# Mutating a minibinder against a phosphatase

The target is a phosphatase, or possibly one domain of it: MTTTPAEAGGSNVPPDRPRPRMEIRNRQTAGLTFRADPWAARKAGAQATATVRAWGYAHLDEPDLETAVRRLVDAAVADGGKRISVHLADQDHRILAVALSHVAGAAPDEGAVLTELAALRTVVGCGSDVGPDGRRVWALLDAAPPRRRAQEV

The starting design is a 91-residue minibinder: MKVYKAEVRGRELYIRIYFSSKTGRIYFVTVEDADGRYILAAYISDGRLKFFPINDPFISGSVEVDEDISAEEAFEIVEEILEQYFEFLER

This is the structural model for those sequences.
Amino acid sequence: MTTTPAEAGGSNVPPDRPRPRMEIRNRQTAGLTFRADPWAARKAGAQATATVRAWGYAHLDEPDLETAVRRLVDAAVADGGKRISVHLADQDHRILAVALSHVAGAAPDEGAVLTELAALRTVVGCGSDVGPDGRRVWALLDAAPPRRRAQEV
Amino acid sequence: MKVYKAEVRGRELYIRIYFSSKTGRIYFVTVEDADGRYILAAYISDGRLKFFPINDPFISGSVEVDEDISAEEAFEIVEEILEQYFEFLER
């Protein structure tokens, strides 16, 4: 006698769907600081590229990263403060870049910077907000080669 | 784009789920608080929903998902991740 258990919703077997988990990981990060002047974007772009290169990403689109960081910093400098912070984080074959203006104030038109960032080939997502520490503009860049998923065996 | 309102550990949050116009699949998710500040973002890649907090770049996570996951399923996952994230911050 053979009986095949149904996998319908009446099964007594516990669900086997994995639960989502958030974990602290030892991720490479860097914090950079610049004077908020006409040279900040160029310096930040170059330093960000060198930092991420040192993390060993073989397939990083360095021109996209440099351009993204320049746009982030230009947006932060436009707030009119004295210094800019740039934070970089290794996010599992993605690079998060954040610029902070350190100026609490009015929000200029963020649509232009977000449009420019979204146009970059490797930018997966971007955003801008204002908080207690000033304007924050961020972008997430793809640093892994594109791979088509093979059909499972 | 679909927007879900959630309350997680006393915080009012807005979860925005974005769809590819080419495939109709979810490609990006953002979480903002009531003041419009970004808390966390997520994307789908390699059969996983991968998430990262905007303010805490050393924290990340992922979970296996179908790449055609529904917005409601993605929302439920992100809500659970937000619960874990805020619990971590309170330590």
């Amino acid at each position: 006698m053979t009986t095949t258990p149904a996998e319908a919703g009446g099964s007594n077997v516990p669900p086997d769907r994995p639960r989502p988990r958030m974990e602290i990981r030892n991720r490479q990060t860097a914090g950079l600081t610049f004077r908020a002047d006409p040279w900040a974007a160029r310096k930040a772009g170059a330093q960000a590229t060198a930092t991420v290169r040192a993390w060993g990403y073989a397939h990083l689109d360095e021109p996209d990263l440099e351009t993204a960081v320049r746009r982030l910093v230009d947006a932060a400098v436009a707030d009119g403060g004295k210094r800019i912070s740039v934070h970089l984080a290794d996010q599992d074959h993605r690079i998060l870049a954040v610029a902070l203006s350190h100026v609490a104030g009015a929000a200029p038109d963020e649509g232009a910077v977000l449009t420019e960032l979204a146009a970059l080939r490797t930018v997966v997502g971007c955003g801008s907000d204002v908080g207690p520490d000033g304007r924050r503009v961020w972008a997430l860049l793809d640093a892994a080669p594109p791979r088509r998923r093979a059909q499972e065996v | 784009m679909k927007v879900y309102k959630a309350e997680v550990r006393g915080r009012e949050l807005y979860i925005r789920i974005y769809f590819s116009s080419k495939t109709g699949r979810i490609y990006f998710v953002t979480v903002e608080d009531a003041d419009g500040r970004y808390i966390l973002a997520a994307y789908i890649s390699d059969g996983r929903l991968k998430f990262f907090p905007i303010n805490d770049p050393f924290i990340s996570g992922s979970v296996e998902v179908d790449e055609d996951i529904s917005a409601e399923e993605a929302f439920e996952i992100v809500e659970e991740i937000l619960e874990q994230y805020f619990e971590f911050l309170e330590r």

The site on the target spans several strands and their loops. It includes an edge running from R19 to R27, a largely nonpolar patch around L96, W138 and L140, and charged residues such as D92, R94, D129 and R136. All structures and outcomes here are computed, and none has been confirmed by experiment. Each mutant of the binder is made from the best design so far and compared with it.

1. Does F58→H cost us anything in binding to the target? No, predicted binding improves. In a binder loop, F58 makes a backbone-to-backbone hydrogen bond with target R25, whereas H58 makes one with target R27. The smaller, more polar ring may let the loop settle differently, though backbone bonds alone do not explain the gain. H58 is carried forward.

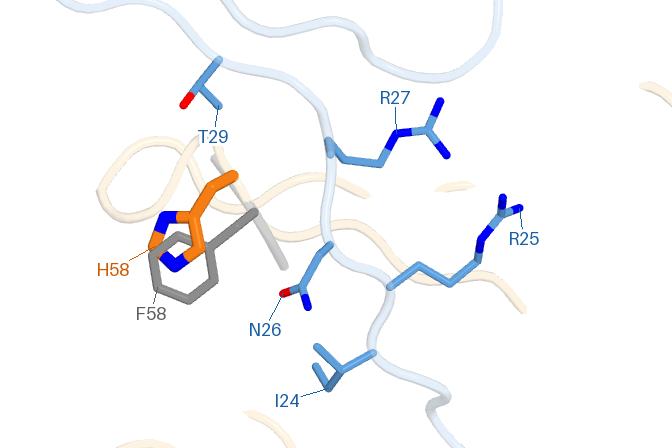
F58→H beside target I24, R25, N26, R27 and T29, with the old side chain gray, the new one orange and target residues blue. These views use one predicted model apiece and draw its polar contacts as dashes; the text counts only contacts that most of the models share.

2. Does the binder bind the target better with Q84→L? No, it is predicted to bind far worse. From the binder's helix, Q84 rests against target M22 and hydrogen-bonds to the backbone of target P20 and M22. Leucine still touches both, but its side chain cannot form hydrogen bonds, which probably accounts for the loss. Q84 stays.

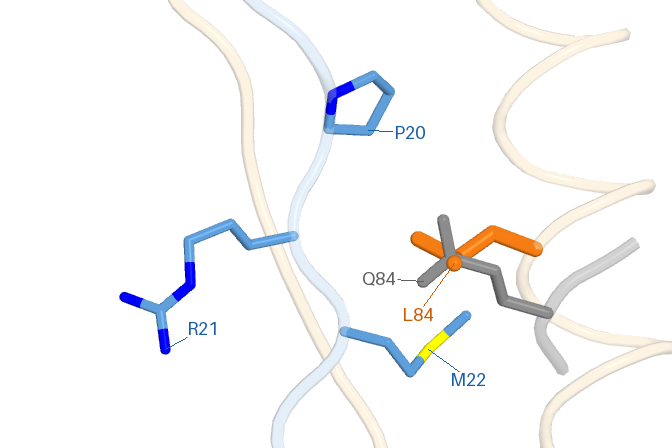
Q84→L with target P20, R21 and M22.

3. What is the predicted effect of F52→L on binding? Negative, and strongly so. On binder strand 5, both side chains meet target Q91, L96 and L140, but the mutant loses the backbone hydrogen bonds from binder P57 and H58 to target Q91 and R27. Leucine may fill the space less fully than the aromatic ring and unsettle the nearby loop. F52 stays.

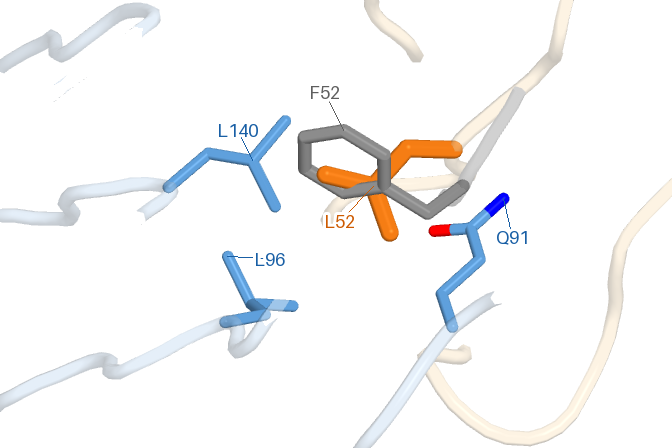
F52→L with target Q91, L96 and L140.

4. Do Y27→E and F52→M together cost us any binding? Yes, much of the predicted binding is lost. On binder strand 3, Y27 only grazes target V124, and E27 finds no lasting partner. Binder M52 keeps the contact with target Q91 but gives up target L96 and L140. That fits a need for the ring at position 52, although the two effects cannot be separated. Neither mutation is kept.

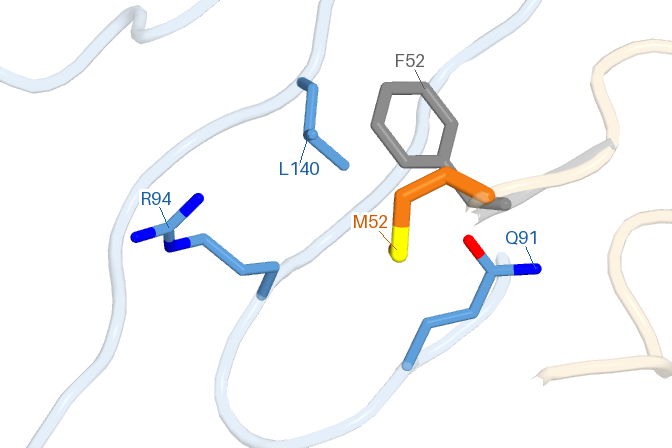
F52→M with target Q91, R94 and L140, the old binder laid onto the new pose.

5. Does the binder do better with R37→M and I54→Y? No, modelled binding is far worse. Both positions lie in binder loops, where R37 leans on target D129 and G131, and I54 on target R136 and W138. The mutant cannot be placed reliably on the target, so there are no new contacts to interpret and neither mutation can be singled out. Both are dropped.

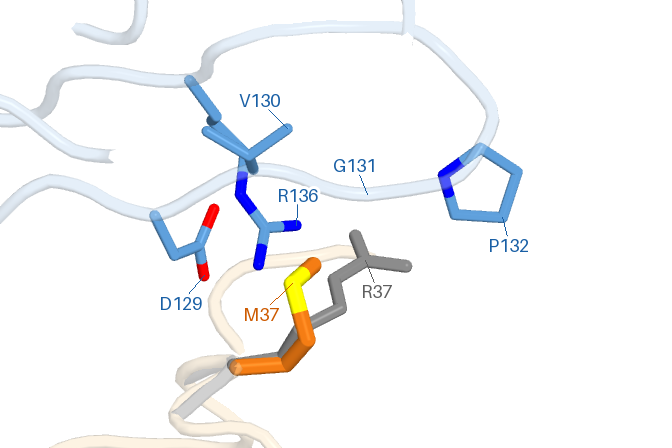
R37→M with target D129, V130, G131, P132 and R136, the mutant laid onto the earlier design's pose.

6. How is P57→K expected to affect binding? Negatively, by a wide margin. The backbone hydrogen bond of this binder loop residue moves from target Q91 to target R27, and binder H58 loses its own bond to that arginine. Proline restricts the backbone, so it plausibly holds the loop in a shape that flexible lysine does not maintain. P57 stays.

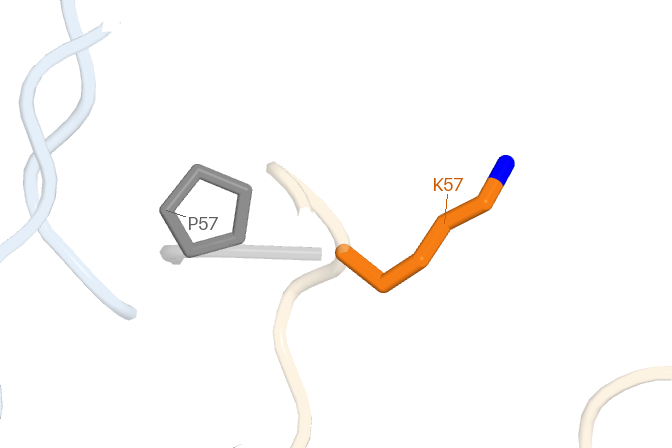
P57→K, the old binder laid onto the new pose, with no target residue close enough to be drawn.

7. Is there a cost in binding to R37→F with K50→R? Yes, a large one is predicted. In the binder loop, F37 keeps the contacts with target D129 and G131 and lies against target R136, where R37 brings two positive charges close. On binder strand 5, R50 preserves the lysine's salt bridge to target D92. These contacts look harmless and do not explain the loss. Both mutations are discarded.

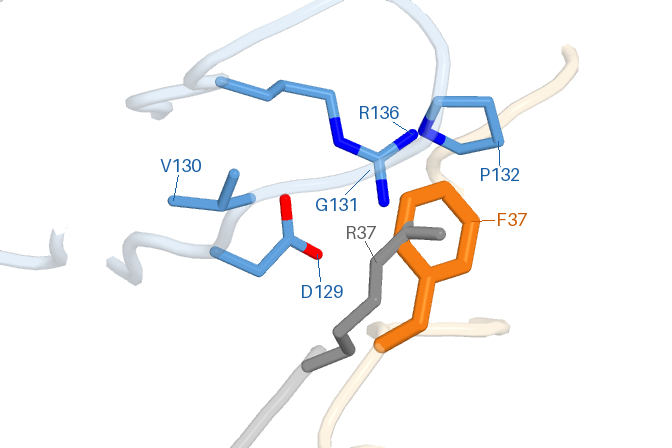
R37→F with target D129, V130, G131, P132 and R136.

8. Does the binder bind the target better with S45→E? Yes, it is predicted to. On binder strand 4, S45 has no stable contact with the target, while the longer, negatively charged glutamate forms a salt bridge with target R94. Another appears between binder E87 and target R19. Better charge pairing is a likely reason for the gain, and E45 joins H58 in the best design so far.

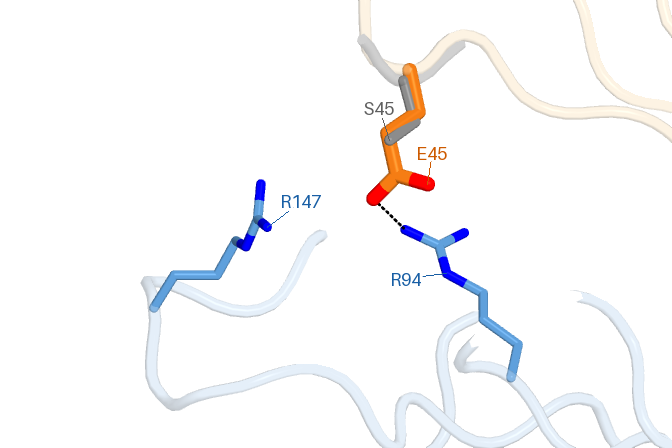
S45→E with target R94 and R147.

9. What is the effect of F88→Q on computed binding? Negative, and the drop is large. F88 in the binder's helix sits against target I24, whereas glutamine only brushes target M22 and I24. The binder shifts, losing the salt bridge from its R48 to target E23 and backbone hydrogen bonds at its H58 and I59. The large nonpolar ring seems to help hold the binder in position, and it stays.

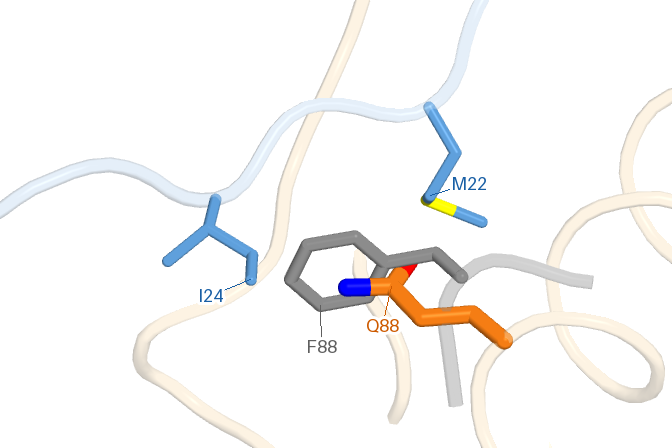
F88→Q with target M22 and I24.

10. Does Y43→W cost us anything in binding? No, the mutant gains predicted binding. On binder strand 4, tryptophan contacts target R94 and L140 just as tyrosine does, and its broader ring may cover them better. Binder P57 also reaches target L96. The salt bridge from binder E45 to target R94 disappears, so that pairing is apparently dispensable here. W43 is carried forward.

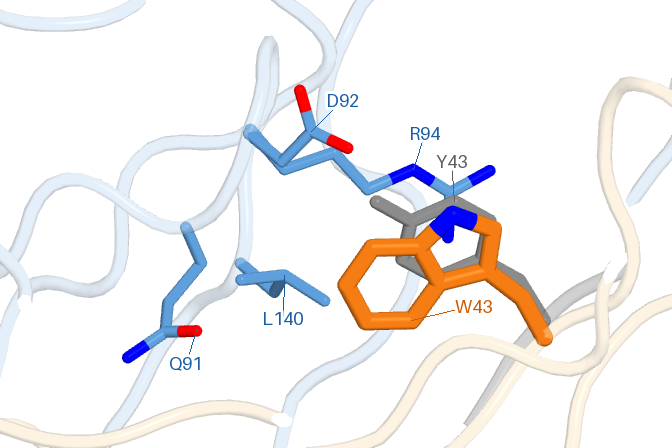
Y43→W with target Q91, D92, R94 and L140.

11. Is binding better with F28→L and E76→Q? Yes, the prediction improves. On binder strand 3, F28 presses against target G125, W138 and L140, while L28 only skims that area. In the binder's helix, Q76 loses the glutamate's faint contact with target V13. New hydrogen bonds link the backbone of binder Y27 to target R94, and binder E45 to target H93. A smaller residue 28 may allow this adjustment, but neither mutation is tested alone. Both are kept.

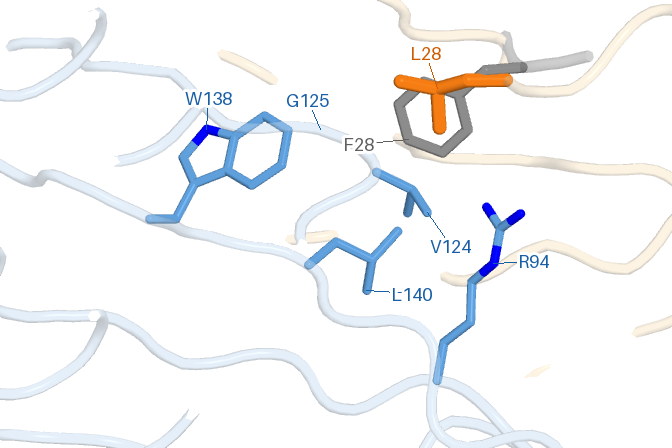
F28→L with target R94, V124, G125, W138 and L140.

12. What is the predicted effect of Y38→F with I59→K? Negative, markedly. In the binder loop, F38 retains the backbone hydrogen bonds to target D129 and R136 and the contact with target W138, but no longer lies against target G127 and D129. On binder strand 6, residue 59 trades a backbone hydrogen bond to target Q91 for contact with target I24, and the binder shifts. Either mutation could be responsible, and neither is kept.

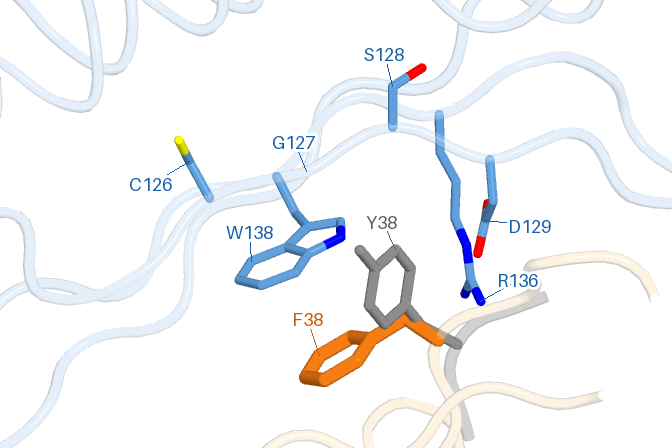
Y38→F with target C126, G127, S128, D129, R136 and W138.

13. Does E80→Q cost us any binding? No, predicted binding holds at about the same level. From the binder's helix, E80 touches target R19 and P20 and forms a salt bridge with the arginine. Neutral glutamine keeps only the proline contact. The bridge seems to add little, as is common for charge pairs exposed to water. With no gain, the best design so far retains E80.

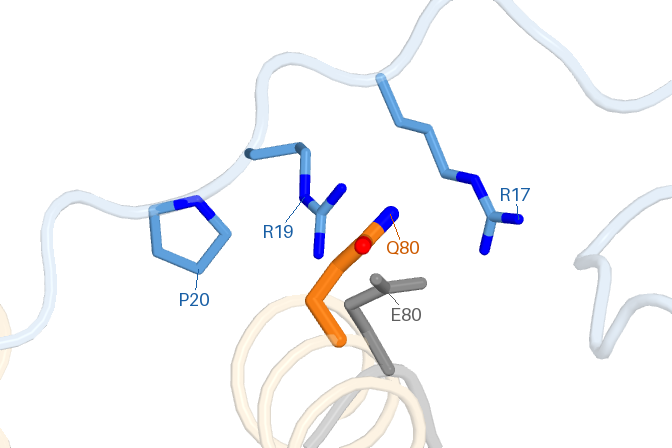
E80→Q with target R17, R19 and P20.

14. Does the binder bind better with F51→V and I81→S? No, it is expected to bind far worse. F51 on binder strand 5 and I81 in the helix both contact target M22. Valine still does, but serine hardly reaches target P20 or M22. Shrinking both side chains probably strips nonpolar cover from the methionine and may loosen the binder's own core, though each mutation's share is unknown. Both are dropped.

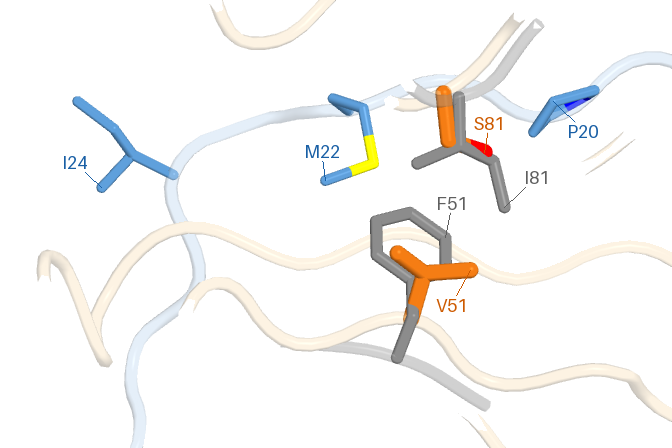
F51→V and I81→S with target P20, M22 and I24.

15. What is the modelled effect of I54→W on binding? Negative, and substantially so. In its binder loop, I54 touches target W138, and tryptophan adds target L96 and R136. However, binder P57 loses target A89 and L96, and binder Y38 loses target G127. The bulky ring appears to win its contacts by displacing others. I54 stays.

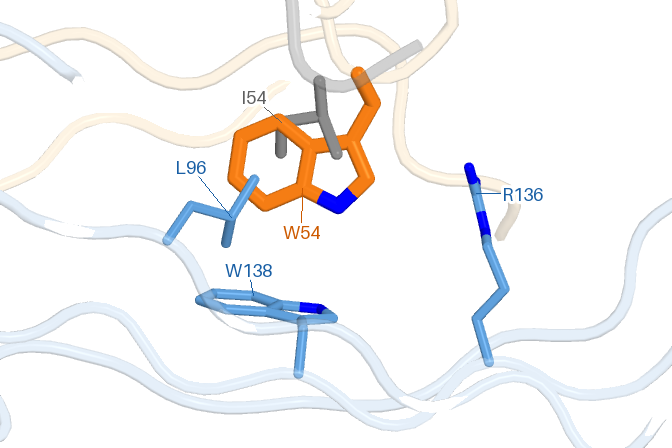
I54→W with target L96, R136 and W138.

16. Do L28→I and R37→L cost us anything in binding? Yes, the predicted loss is large. L28 on binder strand 3 makes only glancing contacts, while binder loop residue R37 forms a salt bridge with target D129 and touches target G131. Leucine cannot supply that charge, but with no dependable placement of the mutant, the cause remains uncertain. Neither mutation is kept.

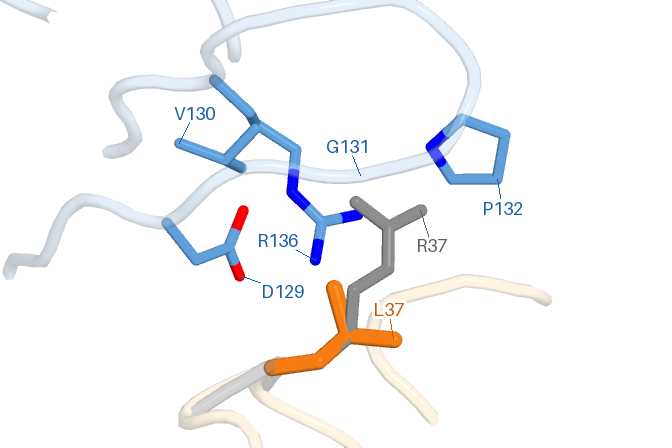
R37→L with target D129, V130, G131, P132 and R136, the mutant laid onto the earlier design's pose.

The best design overall is mutant 11, which carries F28→L, Y43→W, S45→E, F58→H and E76→Q and is predicted to bind far better than the starting design. Its sequence is: MKVYKAEVRGRELYIRIYFSSKTGRIYLVTVEDADGRYILAAWIEDGRLKFFPINDPHISGSVEVDEDISAEEAFQIVEEILEQYFEFLER

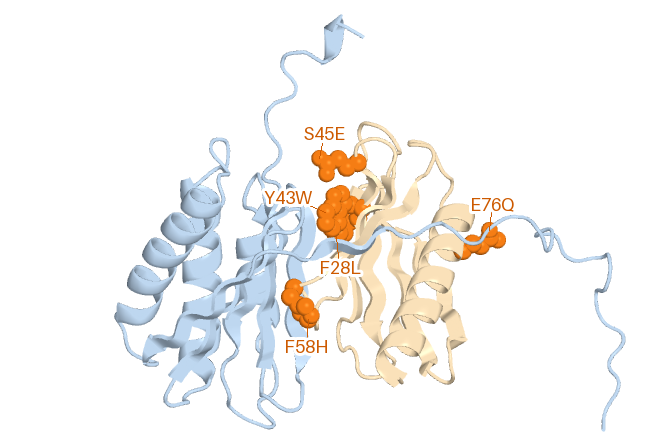
The whole final complex, with the target pale blue, the binder pale orange and side chains that differ from the start as orange spheres.

What does this target want from a binder? Around its nonpolar patch, the predictions favor an aromatic ring at binder position 52 against target L96 and L140, a modestly sized isoleucine at binder 54 against target W138, and tryptophan at binder 43 against target Q91 and R94. Near target M22 and I24, they favor large nonpolar side chains at binder 88 and at 51 and 81 taken together, with glutamine over leucine at 84. Binder residues 57 to 60 supply backbone hydrogen bonds and fare best with proline at 57 and histidine at 58.

Among the polar contacts, the predictions favor glutamate at binder 45, near target H93 and R94. The best design also keeps binder R37 and Y38 beside target D129, and binder K50 beside target D92. Every replacement of these three fares far worse, though always alongside a second mutation. The changes to avoid are shrinking the nonpolar anchors, enlarging binder 54 and removing the loop proline, while binder 80 tolerates losing its charge, and the paired mutations at binder 28 and 76 improve predicted binding despite making less direct contact.